The target is the biotrophy-associated secreted protein 4 from Pyricularia.

Target sequence: MQLSFSAIAILLAFAVNHATADSHQNLVCVRTYPDNNSAENLEATRCACDWLKKNGKCDDCTIWENRLCHSDAKSLDGNEFEDACVRKCPNLGATGSSIPPA

Starting design, an antibody Fv with its VH and VL chains: VH: EVQLVQSGAEVKKPGESLRISCKGSGYDFTDYVITWVRQMPGKGLEWMGRIVPKYSLINYSPSFQGHVTISADKSISTAYLQWSSLKASDTAMYYCARIDLYSDPFADYWGQGTLVTVSS VL: DIQMTQSPSSLSASVGDRVTITCRASQSIDDKLNWYQQKPGKAPKLLIYAADTLQSGVPSRFSGSGSGTDFTLTISSLQPEDFATYYCQQVYNPENYTFGQGTKVEIK

Modelled complex:
């Protein structure tokens, strides 16, 4: 069920459409609730960001604004980041990912 | 070798405070969630809450919210369970256990338990 | 909150018997269910996680099955060391990892 909501959360993150396959500078993990409201999930974002850096998926990733995972090199793969939010860091409650508002 | 070593048994009176500890060794403490489990005499296991020390994220079972405090000190790989005012109904065995932060949640290693006795 | 109901609360069985314990969740928890064994005076021991994955070092006579709301722990041929209390635990909601009430397996 949570993984099904991750697919739905990918669709919510699709508000930026082609983001899941693209490289990004900024991403956040999110939790999407049954009423379709979403909230940024900082702890999952930190965990996913750290995981990607530790595993060679984003060498320059770091947390900016105590809120989002940032890569100057635009090295954040949308699919890998979302997988990290939901499956690599499963104990933190994220259901997907999103491009954070400016 | 992975170990979780809990502080020793406690005999207390109602209204007293208490902090018990769970020290992890043989692994990177910050890669794990620490959970606390109560077992009243002759009863089953009750999930009390957890801490993710890396992020200082704490969750409590509704039954324990406001009654206990969970904390950790990453520098000494130790988690704590604390009461500000014990009740006789707090008499129980208390276990800590670890859960890998980066995998499906399961408690693979457990502390030996801390028996807390609260009596007049 | 997700309630976990085990059946039976206790059972008596002989060495060599096939033992089945069930656990029911009050809502779907996918495969996010663990099984633990506890002997008197000892900490719980993990047997199975993710509903059907056997923990390293656990004898193959233990197996788990199920998904959604209905889960089963099976001991294919009960051994003397298997007399214990067994608990299921849902780990679907990281904010409250509730246990079932336990099933005591006794000899005779």
């Amino acid at each position: 069920m949570q993984l099904s909501f991750s697919a739905i959360a990918i669709l919510l993150a699709f508000a930026v459409n082609h983001a899941t396959a693209d490289s990004h500078q900024n991403l956040v993990c999110v939790r999407t609730y049954p009423d379709n409201n979403s909230a940024e999930n900082l702890e999952a974002t930190r965990c996913a960001c750290d995981w990607l850096k530790k595993n060679g998926k984003c060498d320059d990733c770091t947390i900016w604004e105590n809120r989002l995972c940032h890569s100057d090199a635009k090295s954040l793969d949308g699919n890998e980041f979302e997988d990290a939010c939901v499956r690599k860091c499963p104990n933190l409650g994220a259901t997907g990912s999103s491009i954070p508002p400016a | 070798e992975v170990q979780l070593v809990q502080s020793g048994a406690e005999v207390k009176k109602p209204g007293e405070s208490l902090r018990i500890s769970c020290k992890g060794s043989g692994y990177d403490f910050t890669d794990y969630v620490i959970t606390w489990v109560r077992q009243m005499p002759g009863k089953g296991l009750e999930w009390m809450g957890r801490i993710v020390p890396k992020y200082s994220l704490i969750n409590y079972s509704p039954s324990f919210q406001g009654h206990v405090t969970i904390s950790a000190d990453k520098s000494i790989s130790t988690a704590y369970l604390q009461w500000s005012s014990l009740k006789a109904s707090d008499t129980a065995m208390y276990y800590c256990a670890r859960i890998d932060l980066y995998s499906d949640p399961f408690a693979d290693y457990w502390g030996q338990g801390t028996l807390v006795t609260v009596s007049s | 909150d997700i309630q976990m109901t085990q059946s039976p609360s206790s059972l008596s069985a002989s060495v060599g018997d096939r033992v089945t314990i069930t656990c029911r969740a009050s809502q779907s928890i996918d495969d996010k269910l663990n099984w633990y064994q506890q002997k008197p005076g000892k900490a719980p021991k993990l047997l199975i996680y993710a509903a059907d994955t056997l923990q390293s070092g656990v004898p193959s006579r233990f197996s788990g099955s199920g998904s959604g709301t209905d889960f089963t722990l099976t001991i294919s041929s009960l051994q003397p060391e298997d007399f214990a209390t067994y608990y299921c635990q849902q780990v679907y909601n990281p904010e409250n990892y509730t246990f079932g009430q336990g099933t005591k397996v006794e000899i005779k």

Every structure and binding effect discussed here comes from computation; none has been measured at the bench.

## Step 1: VH Y102W

Number the residues straight along each chain, and take the starting design as the working design. VH Tyr102, in CDR-H3, packs against target Cys47 and Cys89. The swap replaces one aromatic side chain with a larger one. Is the predicted effect of Y102W on affinity positive, negative or null?

Result: Negative, by prediction, so Tyr102 stays. The model finds no placement for Trp102 that it trusts, which leaves no new contacts to read. Perhaps the bulkier ring suits this spot less well.

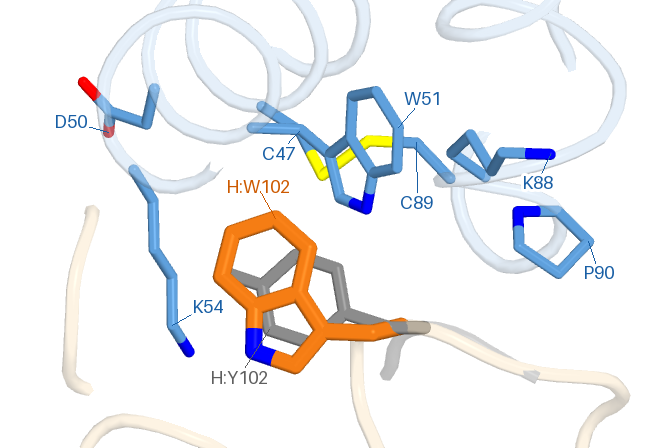
VH Y102W, with the old side chain in gray, the new one in orange and target residues including Cys47, Trp51 and Cys89 in blue. Only one of the repeated predictions is pictured each time, with dashes for its possible hydrogen bonds; the text follows the consensus of the predictions, so the two can differ.

## Step 2: VH Y102L

The same tyrosine, with the same two cysteine neighbours, now becomes leucine: still hydrophobic, but no longer aromatic. Describe how the Y102L variant is predicted to bind the target compared with the working design.

Result: It is predicted to bind more weakly, and the working design is unchanged. Leu102 has no reliable modelled position either. Leucine lacks both the ring and the hydroxyl of tyrosine, and either loss could matter.

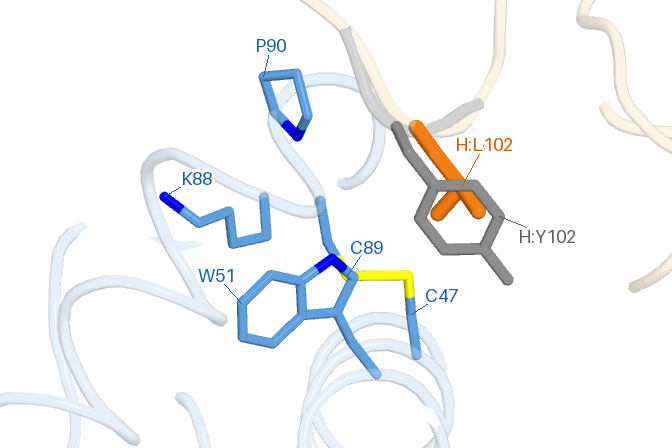
VH Y102L, drawn with target Cys47, Trp51, Lys88, Cys89 and Pro90.

## Step 3: VH P53D

VH Pro53 sits in CDR-H2 and makes no steady contact with the target. The swap puts a negative charge there. I wonder if you could help me understand the predicted effect of P53D on how well the binder recognises the target?

Result: Recognition is predicted to improve, and Asp53 joins the working design. Asp53 itself still has no steady target contact. Elsewhere, VL Asn93 gains a hydrogen bond to target Arg31, but nothing ties that clearly to the swap. The contacts leave the gain unexplained.

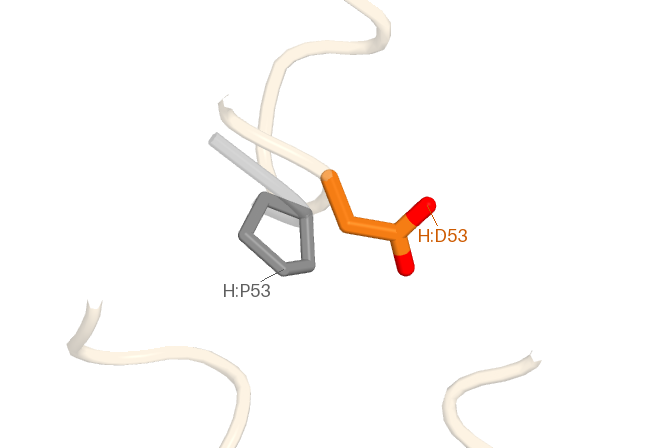
VH P53D, with no target residue close enough to be drawn.

## Step 4: VL P94L

We move to the light chain. VL Pro94, in CDR-L3, packs on target Gly93, and the swap offers leucine in its place. Is the predicted effect of P94L on affinity positive, negative or null?

Result: Positive, by prediction; Leu94 is carried forward. It still packs on target Gly93, while two contacts elsewhere disappear: VH Pro105 against target Asn91, and the VL Asn93 hydrogen bond to target Arg31. Leucine's larger hydrophobic side chain may compensate, though the contact list doesn't show how.

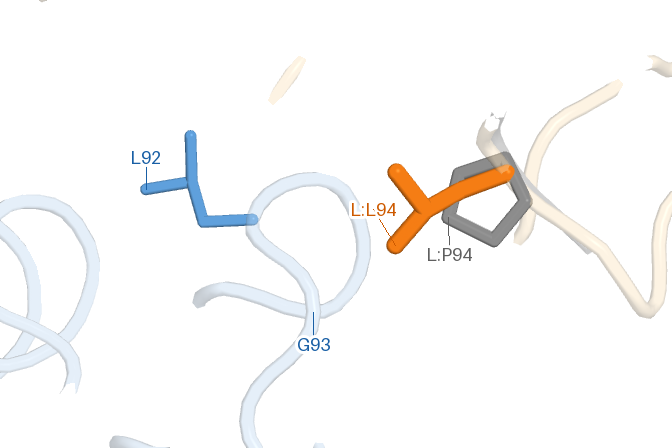
VL P94L, with the old binder laid onto the new pose beside target Leu92 and Gly93.

## Step 5: VH L57Q + Y102V

Two swaps arrive together. VH Leu57, in CDR-H2, lies only lightly against target Asn91 and Leu92, and VH Tyr102 packs on target Cys47. One becomes polar, the other a small hydrophobic residue. Describe how the L57Q + Y102V variant is predicted to bind the target compared with the working design.

Result: It is predicted to bind far more weakly, so neither swap is kept. Neither new residue can be placed with confidence. Losing the tyrosine ring may contribute, as it may in Y102L, but this pair cannot divide the blame.

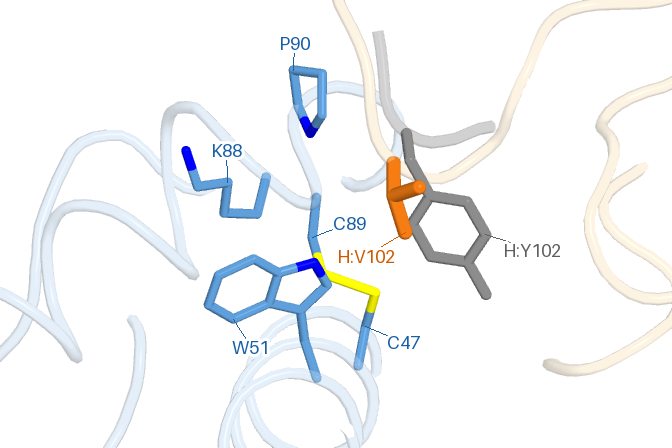
VH Y102V, drawn with target Cys47, Trp51, Lys88, Cys89 and Pro90.

## Step 6: VL L94A

Return to VL Leu94, which packs on target Gly93, and trim it to alanine. I wonder if you could help me understand the predicted effect of L94A on how well the binder recognises the target?

Result: Recognition is predicted to suffer badly, and Leu94 stays. The model offers no dependable position for Ala94. Alanine has much less hydrophobic surface, which is a plausible reason for the drop.

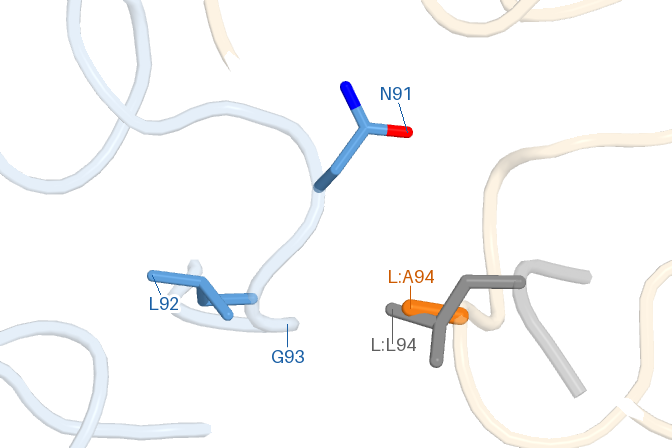
VL L94A, drawn with target Asn91, Leu92 and Gly93.

## Step 7: VH Y55L + S103N + D104G

VH Tyr55, in CDR-H2, packs on target Glu43, Arg46, Cys47 and Leu92. In CDR-H3, the backbone of VH Ser103 hydrogen-bonds to target Asn91, and VH Asp104 lightly touches target Pro90. All three change at once. Is the predicted effect of Y55L + S103N + D104G on affinity positive, negative or null?

Result: Strongly negative, by prediction; the working design keeps all three original residues. None of the replacements has a pose worth trusting. Tyr55 has the most contacts to lose, but the trio does not show which swap does the harm.

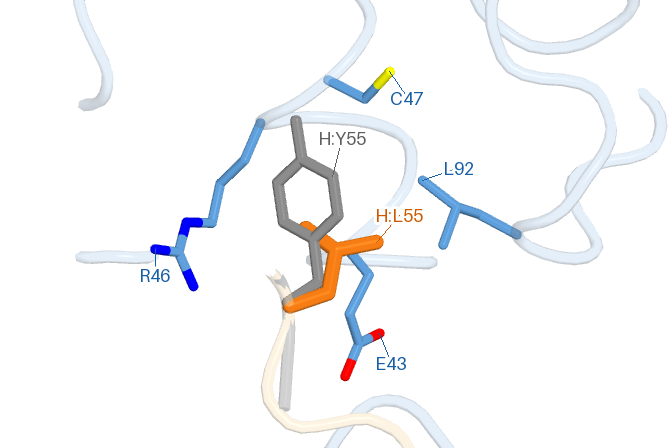
VH Y55L, with the variant laid onto the earlier design's pose beside target Glu43, Arg46, Cys47 and Leu92.

## Step 8: VH Y55V

Now VH Tyr55 changes alone. Its four packing partners are target Glu43, Arg46, Cys47 and Leu92, and valine is smaller and not aromatic. Describe how the Y55V variant is predicted to bind the target compared with the working design.

Result: It is predicted to bind more weakly, and Tyr55 remains. Yet Val55 packs on the same four residues. VH Lys54 even gains a salt bridge with target Asp50, VH Leu101 packs on target Cys47, and VH Tyr102 on target Trp51. The contacts don't explain the drop; loss of the aromatic ring is one possibility.

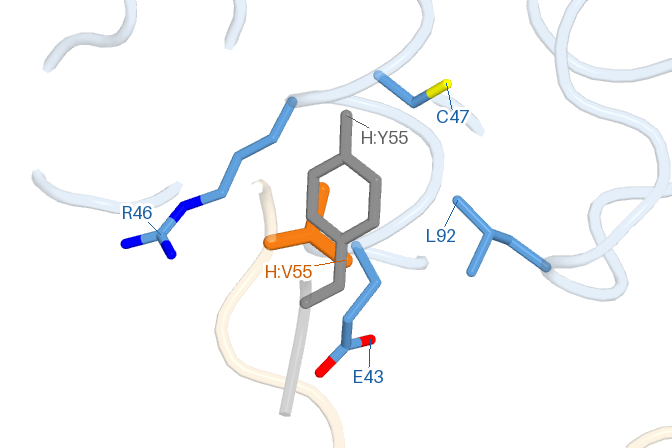
VH Y55V, drawn with target Glu43, Arg46, Cys47 and Leu92.

## Step 9: VH R50L

VH Arg50, in CDR-H2, uses its side chain to hydrogen-bond to the backbone of target Asn91. Leucine is offered instead. I wonder if you could help me understand the predicted effect of R50L on how well the binder recognises the target?

Result: Recognition is predicted to suffer badly, so Arg50 stays. Leu50 has no confident placement. A leucine side chain cannot form hydrogen bonds, so losing that link is a likely part of the cost.

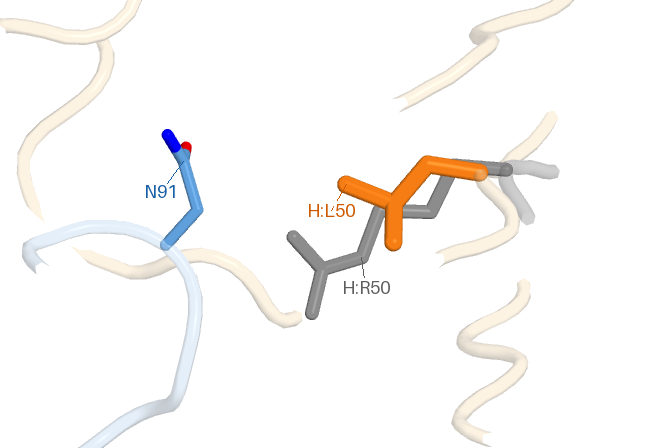
VH R50L, drawn with target Asn91.

## Step 10: VH Y55M

Back to VH Tyr55 and its packing on target Glu43, Arg46, Cys47 and Leu92. Methionine is longer than valine and flexible. Is the predicted effect of Y55M on affinity positive, negative or null?

Result: Strongly negative, by prediction; Tyr55 is retained. Met55 keeps all four packing partners, while VH Tyr102 gains packing on target Cys89 and VL Leu94 on target Asn91. Again the contacts don't account for the loss, though a missing aromatic ring would fit both this swap and Y55V.

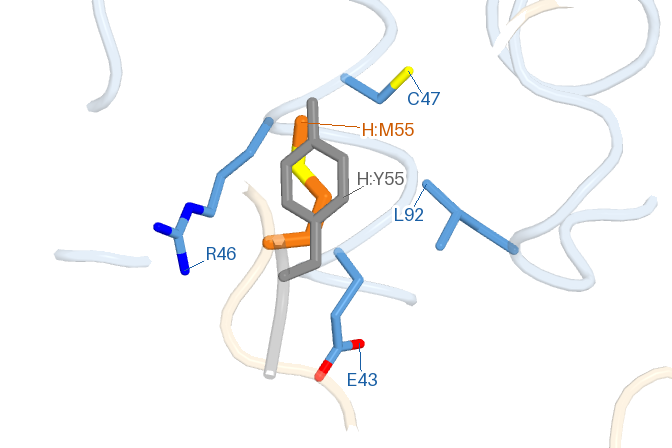
VH Y55M, drawn with target Glu43, Arg46, Cys47 and Leu92.

## Step 11: VH V33I + VL Y97I

One swap falls in each chain. VH Val33, in CDR-H1, packs on target Asn91; VL Tyr97, in CDR-L3, only grazes that same residue. Both become isoleucine. Describe how the V33I + Y97I variant is predicted to bind the target compared with the working design.

Result: It is predicted to bind more tightly, and both swaps are carried forward. Ile33 still packs on target Asn91, whereas Ile97 has no steady target contact. VH Tyr55 gains a hydrogen bond to target Asp50, and VL Leu94 packs on target Asn91. Ile33's slightly larger hydrophobic side chain may help, but the two swaps are never separated.

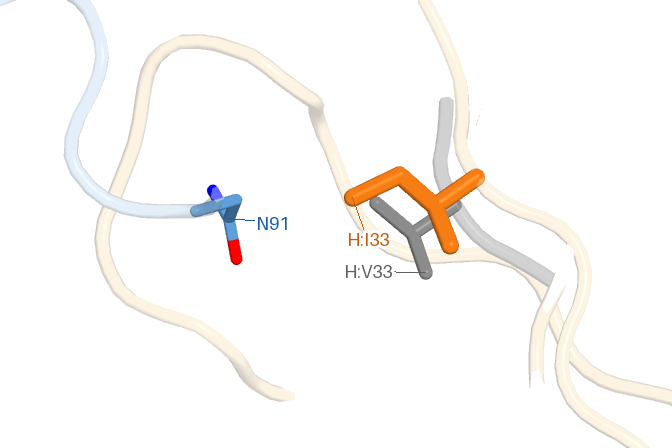
VH V33I, drawn with target Asn91.

## Step 12: VH R50Y + L101F + D104H

VH Arg50 hydrogen-bonds to the backbone of target Asn91. VH Leu101, in CDR-H3, packs on target Leu92, and its backbone hydrogen-bonds to target Asn91. VH Asp104 lightly touches target Pro90. I wonder if you could help me understand the predicted effect of R50Y + L101F + D104H on how well the binder recognises the target?

Result: Recognition is predicted to suffer badly, and all three swaps are dropped. None of the new side chains is placed reliably. Losing the arginine may matter, since R50L alone is also predicted to be costly, but the shares of the other two remain unknown.

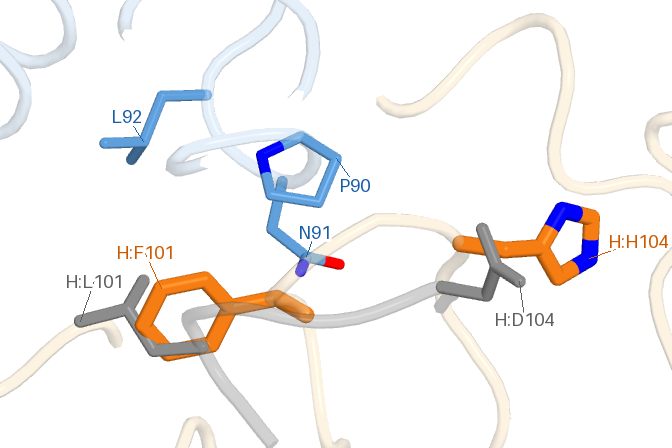
VH L101F and D104H, with the variant laid onto the earlier design's pose beside target Pro90, Asn91 and Leu92.

## Step 13: VH K54W + Y55W + L101Y

VH Lys54, in CDR-H2, sits near a like charge, target Lys54. VH Tyr55 has its four packing partners plus the hydrogen bond to target Asp50, and VH Leu101 its contacts with target Asn91 and Leu92. All three become large aromatics. Is the predicted effect of K54W + Y55W + L101Y on affinity positive, negative or null?

Result: Strongly negative, by prediction, and the working design stands. No new residue has a settled pose. Three bulky side chains may be hard to accommodate together, but no single one can be blamed.

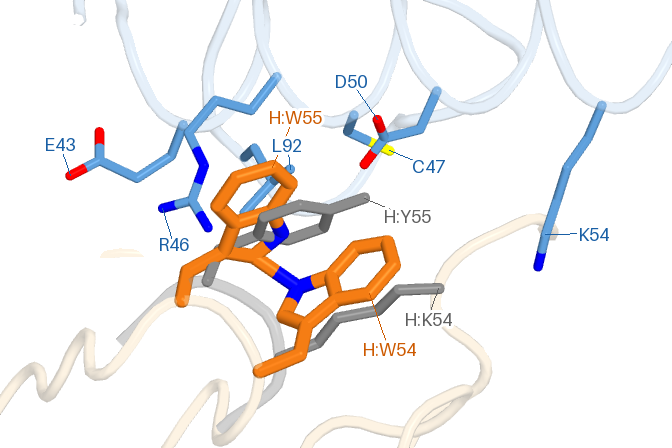
VH Y55W and K54W, with the variant laid onto the earlier design's pose beside target residues including Glu43, Asp50, Lys54 and Leu92.

## Step 14: VH V52L + S103G + D104Q

VH Val52, in CDR-H2, packs on target Leu92. The backbone of VH Ser103 hydrogen-bonds to target Asn91, and VH Asp104 lightly touches target Pro90. Describe how the V52L + S103G + D104Q variant is predicted to bind the target compared with the working design.

Result: It is predicted to bind more tightly, and all three swaps are carried forward. Leu52 touches target Leu92 only lightly, and Gln104 now brushes target Asn91. VH Leu101 gains packing on target Cys47, and VH Tyr102 on target Cys89. Gly103 keeps its hydrogen bond, as a backbone contact can when the side chain goes. Which swap helps is unresolved.

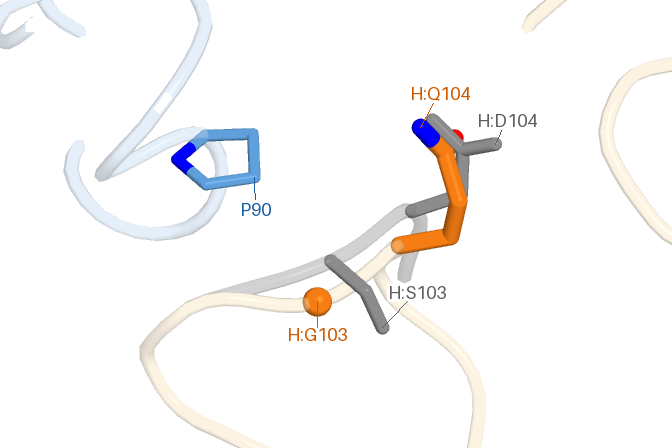
VH S103G and D104Q, drawn with target Pro90.

## Step 15: VH Y102Q

VH Tyr102 now packs on target Cys47, Trp51 and Cys89 and hydrogen-bonds to target Lys54. Glutamine is polar but has no ring. I wonder if you could help me understand the predicted effect of Y102Q on how well the binder recognises the target?

Result: Recognition is predicted to suffer badly, so Tyr102 stays. Gln102 has no trustworthy pose. Its polar side chain is probably a poor substitute for an aromatic ring among these neighbours.

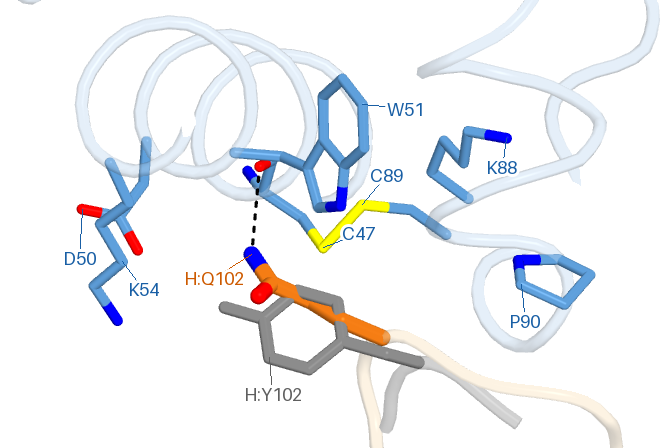
VH Y102Q, drawn with target residues including Cys47, Trp51, Lys54 and Cys89.

## Step 16: VH P105E

VH Pro105, in CDR-H3, lightly touches target Asn91. Glutamate is longer and negatively charged. Is the predicted effect of P105E on affinity positive, negative or null?

Result: Strongly negative, by prediction; Pro105 is kept. Glu105 cannot be placed confidently. Adding a charge where a compact, uncharged residue sat may be unfavorable, but the contacts don't settle it.

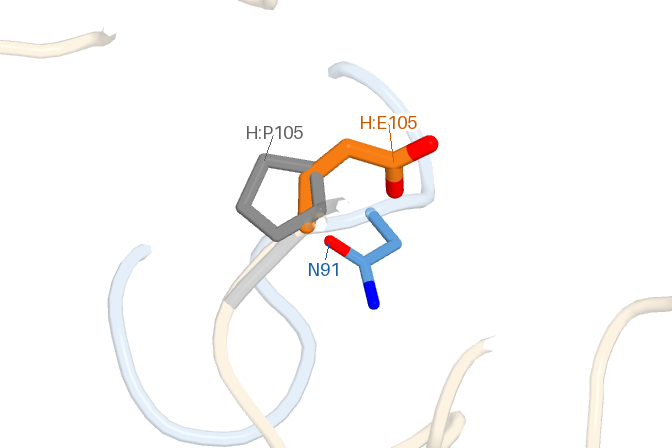
VH P105E, drawn with target Asn91.

## What this target wants

The best design overall is the working design from step 14. It carries VH V33I + V52L + P53D + S103G + D104Q and VL P94L + Y97I, and is predicted to bind far better than the starting design.

Final design: VH: EVQLVQSGAEVKKPGESLRISCKGSGYDFTDYIITWVRQMPGKGLEWMGRILDKYSLINYSPSFQGHVTISADKSISTAYLQWSSLKASDTAMYYCARIDLYGQPFADYWGQGTLVTVSS VL: DIQMTQSPSSLSASVGDRVTITCRASQSIDDKLNWYQQKPGKAPKLLIYAADTLQSGVPSRFSGSGSGTDFTLTISSLQPEDFATYYCQQVYNLENITFGQGTKVEIK

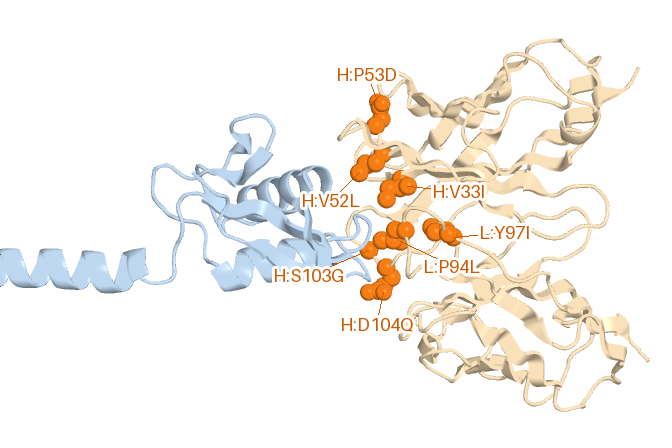
The whole final complex, with the target in pale blue, the binder in pale orange and the side chains that differ from the start as orange spheres.

The predictions favor tyrosine at VH 102, against target Cys47, Trp51 and Cys89: tryptophan, leucine and glutamine each do worse alone, and valine does worse in a pair. They also favor tyrosine at VH 55. Valine and methionine lose there even while keeping its packing, so contact alone is not enough; leucine and tryptophan fail only in mixed company.

At VH 50, keep arginine, whose side chain reaches the backbone of target Asn91. At VL 94, choose leucine over proline or alanine. Keep proline rather than glutamate at VH 105. Aspartate is preferred to proline at VH 53, for reasons the contacts don't reveal.

Target Asn91 also receives backbone hydrogen bonds from VH Asp100, Leu101 and Gly103, so that loop's shape deserves care. VL Glu95 forms a salt bridge with target Arg31, a sensible charge pairing that no swap tests. Isoleucine at VH 33 and the step 14 trio are supported only as groups. Above all, avoid trimming or replacing the two key tyrosines, or removing Arg50.